# Substitutions in a nanobody against a deazaflavin-dependent oxidoreductase

The target is a nitroreductase family deazaflavin-dependent oxidoreductase from Microbacteriaceae.

Target sequence: MPPIERMLADVTGGRMQISSVFVPSLILTTRGAKSGLARDTVLMYTADGYGRAIVAGTNWAAPSHPAWTYNLLAHPEAEITVRGRRYVVRASVIDGDARDRVWRHLESQWPEYRAYERDSGRTARLFLLTLVRKLHG

Starting nanobody, numbered sequentially along the chain: QVQLVESGGGLVQAGGSLRLSCAASGSIRYIYVYGWYRQAPGKERELVAAIILEPGIKYYADSVKGRFTISRDNAKNTVYLQMNSLKPEDTAVYYCAADDVLSSSLYWGQGTQVTVSS

Predicted structure:
């Protein structure tokens, strides 16, 4: 079965290439924690093997968590859109001892990424997005 | 449809500074990255700096690190390139570029000339 990285290679044709790394981005559609209404956010993600991606709530090093992280905590089933293809995913929190390993993984693609967490003065929320099913297909 | 309009280029002495602006308009909701490219005479176009809008990560080519700063004014949908300590080798046409999650190709501005005299 192809890993999510192979799907990303197909999606990144013609996109901005930063150094030797493509900037993989998606539209994350969450359910508003208070409103219940669909909320779209454009995020960079990091592939983490077959059907898995990591997103980080660094929020430009702002002191507050981004709204989508509250939404995922309240409603962990979400949708992602990548180049017009839609998927249902389930978010799980990355916490504890796994955080350091995950940050090393993120920084292998994007050096100094964790500096945004340090500059924010908070612990950034990290989520693993796991593929549940493909929509429309 | 995305329109990118650069401004701020010109002639400057070595060691001087310039600030380039890129105003973005149109269907910009799903743009995830803006970049500044440059093309010097006789050279291929190269990425100079980029800003990834979420999470706000900035990238710089090695040749400009410590001298150039990319930034964005969210309220004005404008991306800036502050260029300090300019060198003659920074002479180039500078282009603003953007990519969105939905499109298959980059959006480009028309370019602005930067000339650094010794």
């Amino acid at each position: 079965m192809p890993p999510i990285e192979r799907m990303l290679a197909d999606v990144t044709g013609g996109r901005m290439q930063i150094s030797s790394v493509f900037v993989p981005s998606l539209i994350l559609t969450t359910r508003g924690a208070k409103s219940g209404l669909a909320r779209d956010t454009v995020l960079m993600y990091t592939a983490d093997g077959y059907g898995r991606a990591i997103v980080a709530g660094t929020n430009w090093a702002a002191p507050s968590h981004p709204a989508w992280t509250y939404n995922l905590l309240a409603h962990p089933e979400a949708e992602i859109t990548v180049r017009g293809r839609r998927y249902v995913v389930r978010a799980s929190v990355i916490d504890g001892d796994a955080r350091d390993r995950v940050w090393r993984h993120l920084e292998s693609q994007w050096p100094e990424y964790r500096a945004y967490e340090r500059d924010s003065g908070r612990t950034a929320r990290l989520f693993l997005l796991t593929l549940v099913r493909k929509l429309h297909g | 449809q995305v329109q990118l309009v650069e401004s701020g280029g010109g002639l400057v002495q070595a060691g001087g500074s310039l600030r380039l602006s890129c105003a973005a308009s149109g269907s910009i909701r799903y743009i995830y990255v803006y970049g500044w490219y440059r093309q010097a005479p006789g050279k291929e176009r190269e990425l100079v700096a980029a800003i990834i809008l979420e999470p706000g990560i900035k990238y710089y080519a090695d040749s400009v690190k410590g001298r150039f700063t990319i930034s964005r004014d969210n309220a004005k949908n404008t991306v800036y390139l502050q260029m300090n300590s300019l060198k003659p080798e920074d002479t180039a046409v500078y282009y603003c570029a953007a990519d969105d999650v939905l499109s298959s190709s980059l959006y480009w501005g028309q370019g602005t000339q930067v000339t650094v005299s010794s």

All structures and outcomes here come from prediction, and none has been measured.

## The binding loops and the target's Arg15 to Ser25 stretch

Q: What does D99A do in the binder's CDR3?

A: Predicted binding is reduced. Asp99 forms a salt bridge with target Arg15, which alanine cannot make, and the mutant has no reliably predicted pose. Losing the charge pair is a plausible cause. The starting design remains the parent sequence.

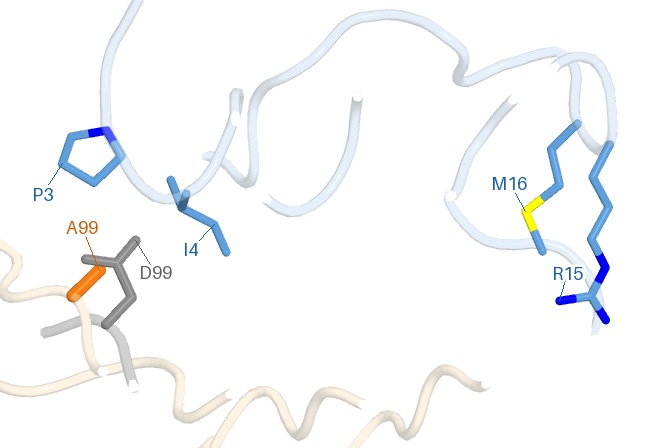
D99A near target Arg15 and Met16, with the old side chain gray, the new one orange and target residues blue. Dashes in these pictures mark polar contacts in a single prediction; the discussion ignores those that don't recur across predictions.

Q: How does I52F+Y59N+L106A fare?

A: It is computed to be unfavorable and is dropped. Binder Ile52 and Tyr59 both rest against target Ile18 and Trp110, while Leu106 meets target Arg15 and Met16. All three nonpolar surfaces change at once, and with the new pose uncertain, none can be singled out.

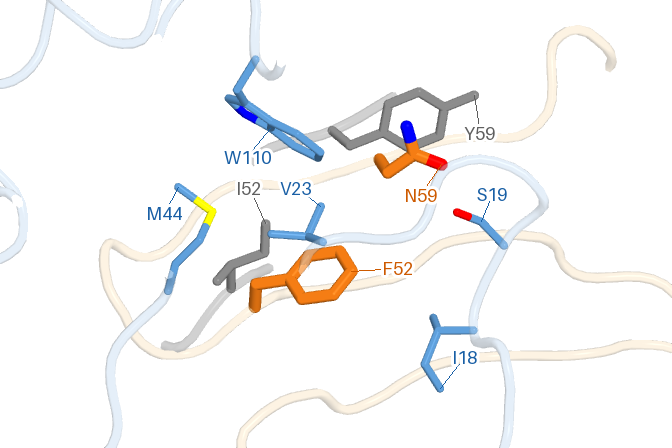
I52F and Y59N beside target Ile18, Val23, Met44 and Trp110.

Q: What happens with Y32N+D99A?

A: Predicted binding is greatly improved, and this becomes the parent sequence. Tyr32 lies against target Val23 and Ser25; the smaller Asn32 hydrogen-bonds to Ser25 and contacts Val42 and Leu43. Position 99 loses its salt bridge, the nanobody shifts, and CDR2 gains hydrogen bonds to target Thr58, Asn59 and Trp68. Since D99A alone is unfavorable, Asn32 makes the difference here, perhaps by permitting the new pose.

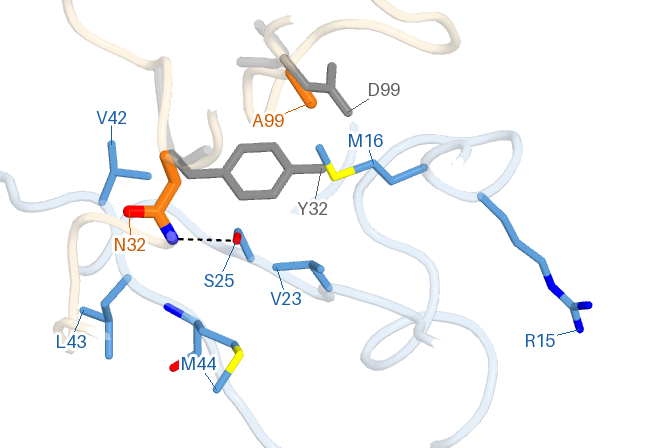
Y32N+D99A with target Arg15, Val23, Ser25, Val42 and Leu43.

## CDR2 and the flanking loops

Q: What follows from A50R+I57M?

A: The modelled interface improves, and both substitutions are kept. Ala50 has no lasting contact in the shifted pose, whereas the long Arg50 hydrogen-bonds to the backbone of target Ile18 and Ser20 and meets Val21. Met57 retains isoleucine's contacts with target Trp110 and Tyr113, though not Tyr116. Arginine's reach may outweigh three hydrogen bonds lost elsewhere in CDR2, but neither substitution is tested alone.

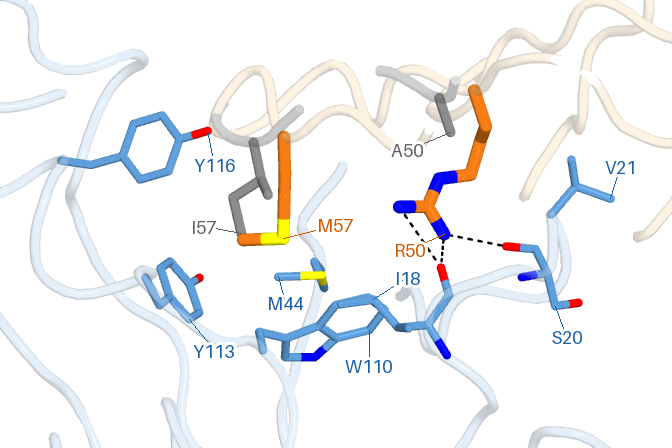
A50R+I57M among target Ile18, Ser20, Val21, Trp110 and Tyr113.

Q: And R29N+Y30R+R50L?

A: This mutant is less likely to bind, by the model, and is set aside. Position 29 is marginal either way. Tyr30 covers target Ile27 and Val42 and hydrogen-bonds to Asp40, while Arg30 only grazes the first two. Leu50 cannot supply arginine's hydrogen bonds. Either loss could matter, even though the three CDR2 hydrogen bonds return.

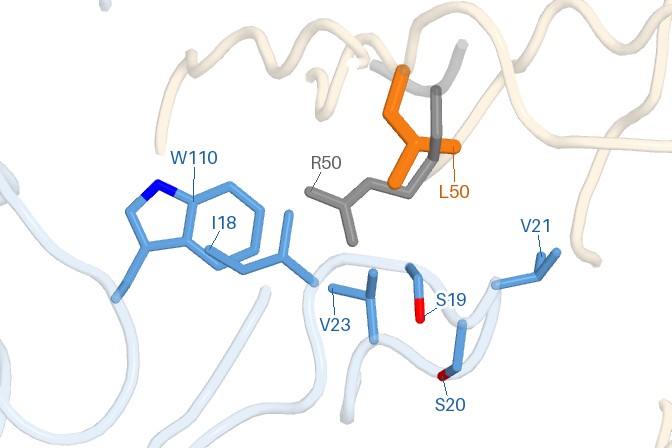
R50L beside target Ile18, Ser20, Val21 and Val23.

Q: What is the effect of P55N?

A: It is predicted to improve binding and is carried forward. Pro55 sits against target Tyr113 and Tyr116, whereas Asn55 makes only glancing contacts. Its neighbor Glu54 gains a hydrogen bond to the backbone of target Met44, although binder Arg50 and Ile52 lose contacts. Removing proline's ring may let the loop settle differently.

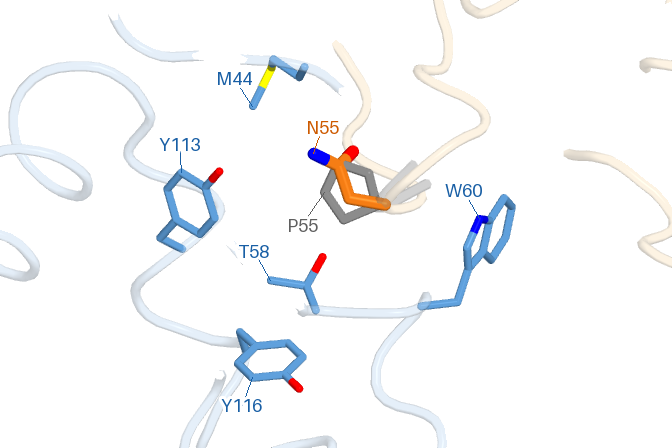
P55N with target Met44, Thr58, Trp60, Tyr113 and Tyr116.

Q: How does Y34K+K58R+L106M compare?

A: It is computed to be favorable, and all three substitutions enter the parent sequence. Positions 34 and 58 hardly reach the target before or after, and Met106 covers target Val21 and Phe22 as leucine does. Elsewhere, binder Arg72 gains contact with target Trp60, and Ile52 loses target Trp110. These contacts do not clearly explain the gain.

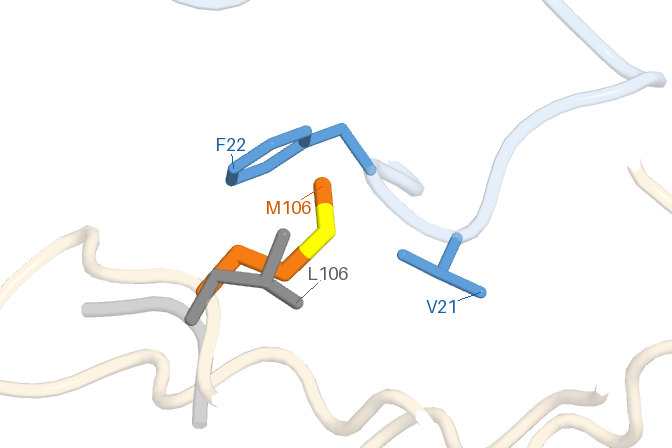
L106M against target Val21 and Phe22.

## Around the target's Val23, Ser25 and Trp60

Q: What does I52H+N55R do?

A: Predicted binding is sharply reduced, so the parent sequence stays. There, Ile52 touches target Val23, and Asn55 shares a backbone hydrogen bond with target Trp60. The mutant cannot be placed with confidence. A polar ring at a nonpolar contact, or a long charged side chain in the turn, could be responsible.

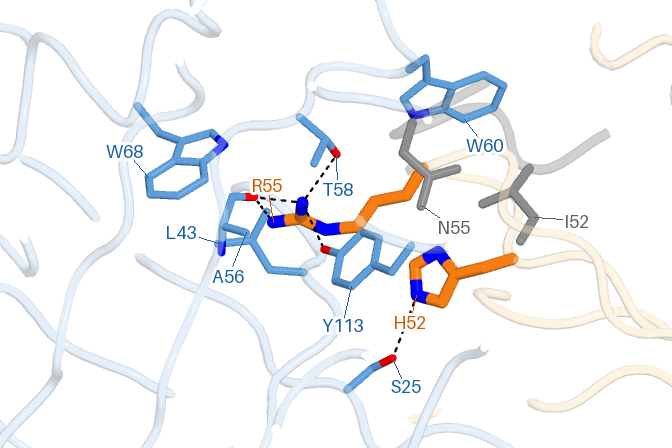
I52H+N55R near target Ser25, Leu43, Trp60 and Tyr113.

Q: What about V33I?

A: The modelled interface deteriorates, and valine is retained. Both side chains contact target Val21 and Val23, so the contacts leave the result unexplained. There may be little room for an extra carbon.

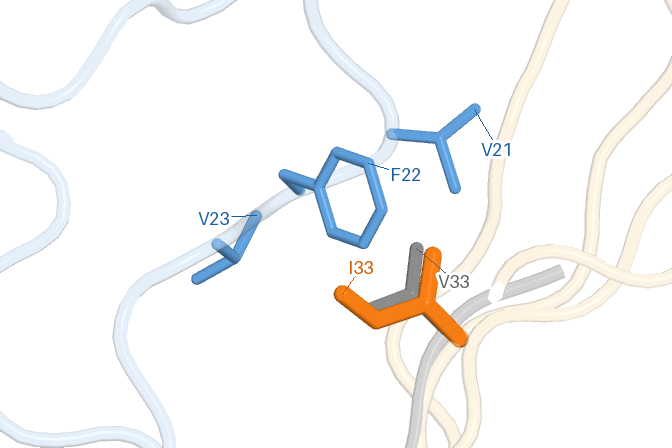
V33I beside target Val21, Phe22 and Val23.

Q: How does I52F behave alone?

A: It is predicted to impair binding severely and is discarded. Phenylalanine keeps the contact with target Val23 and adds Pro24, Met44 and Trp110, while binder Leu47 loses target Ser20. Even a new salt bridge from binder Arg58 to target Glu112 does not compensate. The ring may crowd the interface: touching more residues need not mean fitting better.

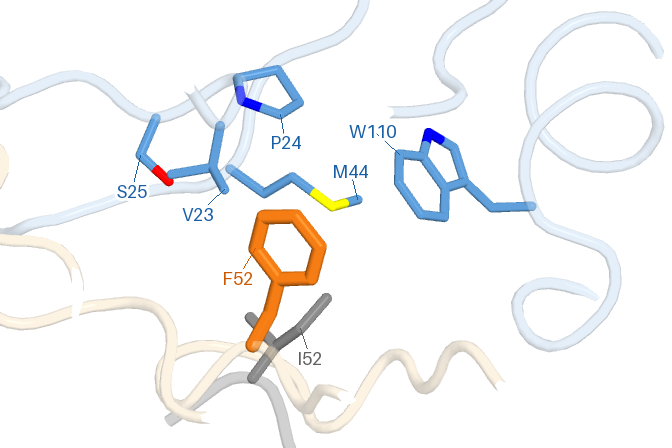
I52F among target Val23, Pro24, Met44 and Trp110.

Q: What comes of G56A+V101I+S104M?

A: The mutant is far less likely to bind, by the model, and is not kept. Ile101 adds target Ile27 to valine's contacts, and Met104 lies against target Phe22 and Arg83, which serine only brushes. However, position 56 loses its backbone hydrogen bond to target Tyr116, the pose moves, and contacts with target Ser20 and Trp60 are lost. The turn may need glycine's flexibility, though the three effects are not separated.

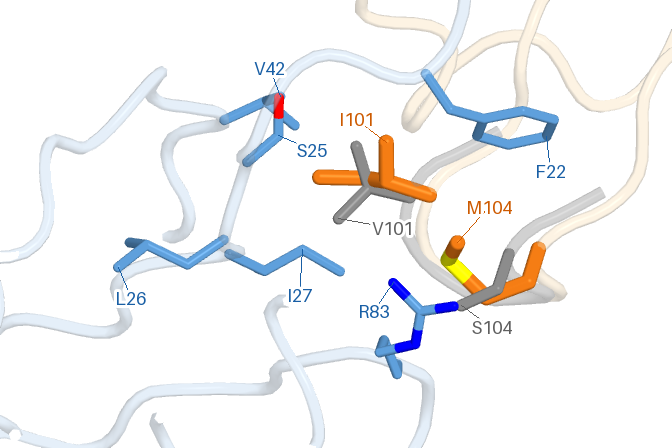
V101I and S104M with target Phe22, Ile27, Val42 and Arg83.

Q: And G56R by itself?

A: Predicted binding is reduced, so glycine stays. The hydrogen bond to target Tyr116 disappears again. Arg56 leans on target Trp60, while binder Ile51 and Arg72 lose that ring, suggesting that a side chain here disturbs the turn and its neighbors.

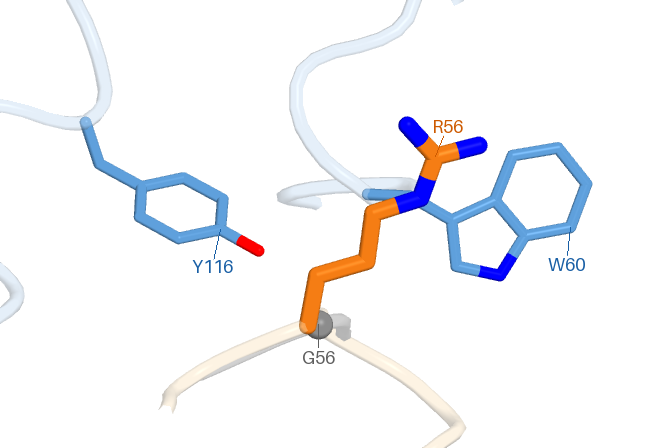
G56R with target Trp60 and Tyr116.

Q: What happens with N32H+E54Q?

A: It is computed to be strongly unfavorable and is dropped. In the parent sequence, Asn32 hydrogen-bonds to target Ser25, and Glu54 to the backbone of target Met44. Histidine is bulkier and glutamine lacks the charge, so either bond might suffer, but the mutant has no dependable pose to confirm this.

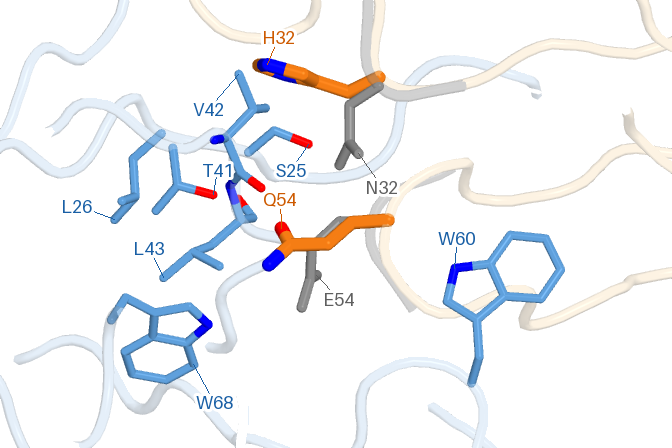
N32H+E54Q laid onto the parent sequence's pose, near target Ser25, Val42, Leu43 and Trp60.

## Along the target's Ser19 to Phe22 loop

Q: What does K34F do?

A: It is predicted to impair binding, and lysine remains. Both side chains merely skim target Val21, and binder Ile52 regains target Trp110. The contacts offer no clear cause.

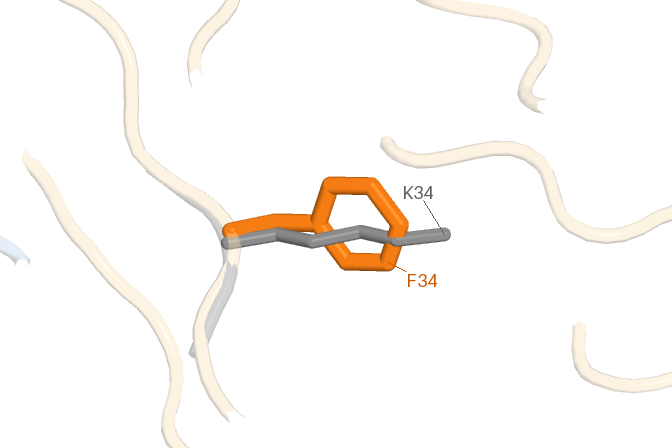
K34F, with no target residue close enough to draw.

Q: How does R50Y+Y59W fare?

A: The modelled interface deteriorates, and neither substitution is kept. Arg50 by now touches the target only lightly, and Tyr50 makes fuller contact with target Val21 and Val23. Yet Trp59 loses tyrosine's contact with target Ser19, and binder Val33, Leu47 and Met106 each lose a contact along this loop. The new rings may be difficult to accommodate.

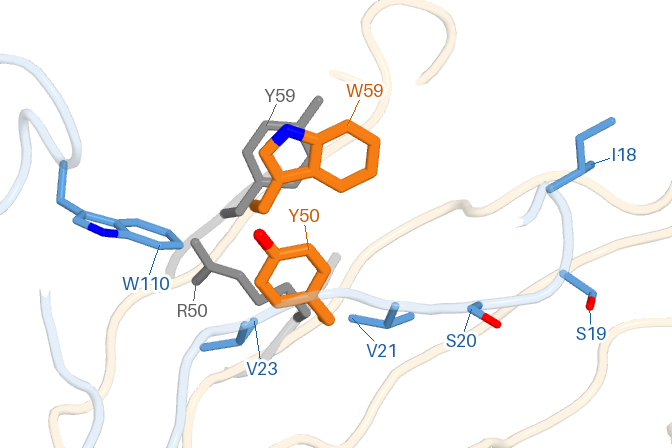
R50Y+Y59W beside target Ser19, Ser20, Val21 and Val23.

Q: What is the effect of S105I?

A: Predicted binding is reduced, and serine stays. Ser105 just brushes target Phe22, and isoleucine finds no stable partner. It may simply add exposed nonpolar surface.

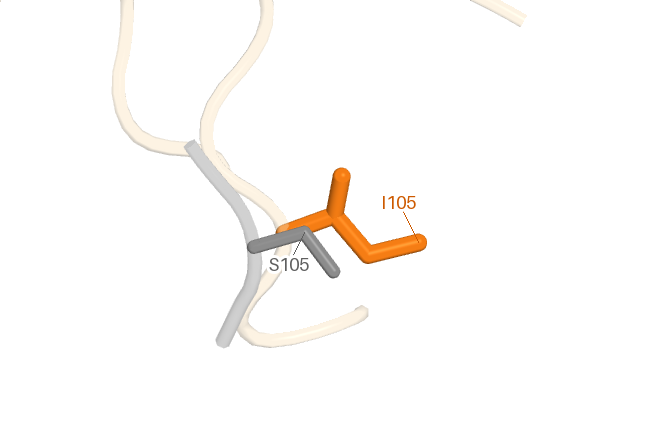
S105I, with no target residue near enough to show.

## The whole interface

The best design carries Y32N+Y34K+A50R+P55N+I57M+K58R+D99A+L106M. Its predicted binding is greatly improved over the start, and its interface is modelled with confidence.

Final sequence: QVQLVESGGGLVQAGGSLRLSCAASGSIRYINVKGWYRQAPGKERELVARIILENGMRYYADSVKGRFTISRDNAKNTVYLQMNSLKPEDTAVYYCAAADVLSSSMYWGQGTQVTVSS

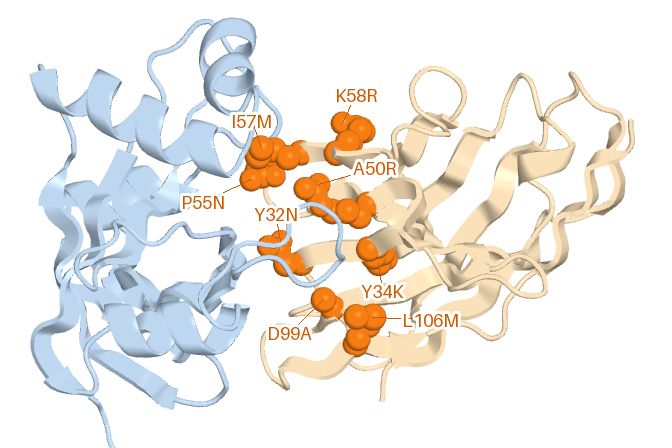
The final complex, with the target pale blue, the binder pale orange and side chains that differ from the start as orange spheres.

Along the target's strands, the predictions favor a compact hydrogen-bonding Asn32 facing target Ser25. Binder Tyr30, Val101 and Leu102 cover the nonpolar patch around target Ile27 and Val42, and Glu54 bonds to the backbone of target Met44.

Against target Trp60, Trp110, Tyr113 and Tyr116, they favor a CDR2 turn that bonds through its backbone, with Asn55 and Gly56 followed by a nonpolar Met57. Over target Val21 to Val23, they favor modest nonpolar side chains: binder Val33, Ile52, Ala99 and Met106. Arg50 is preferred nearby, although it is only tested in combinations.

The predictions argue against rings at binder position 52, a side chain at 56, and added nonpolar bulk at 33, 34 or 105. Close fit and preserved hydrogen bonds appear to count for more than extra contacts.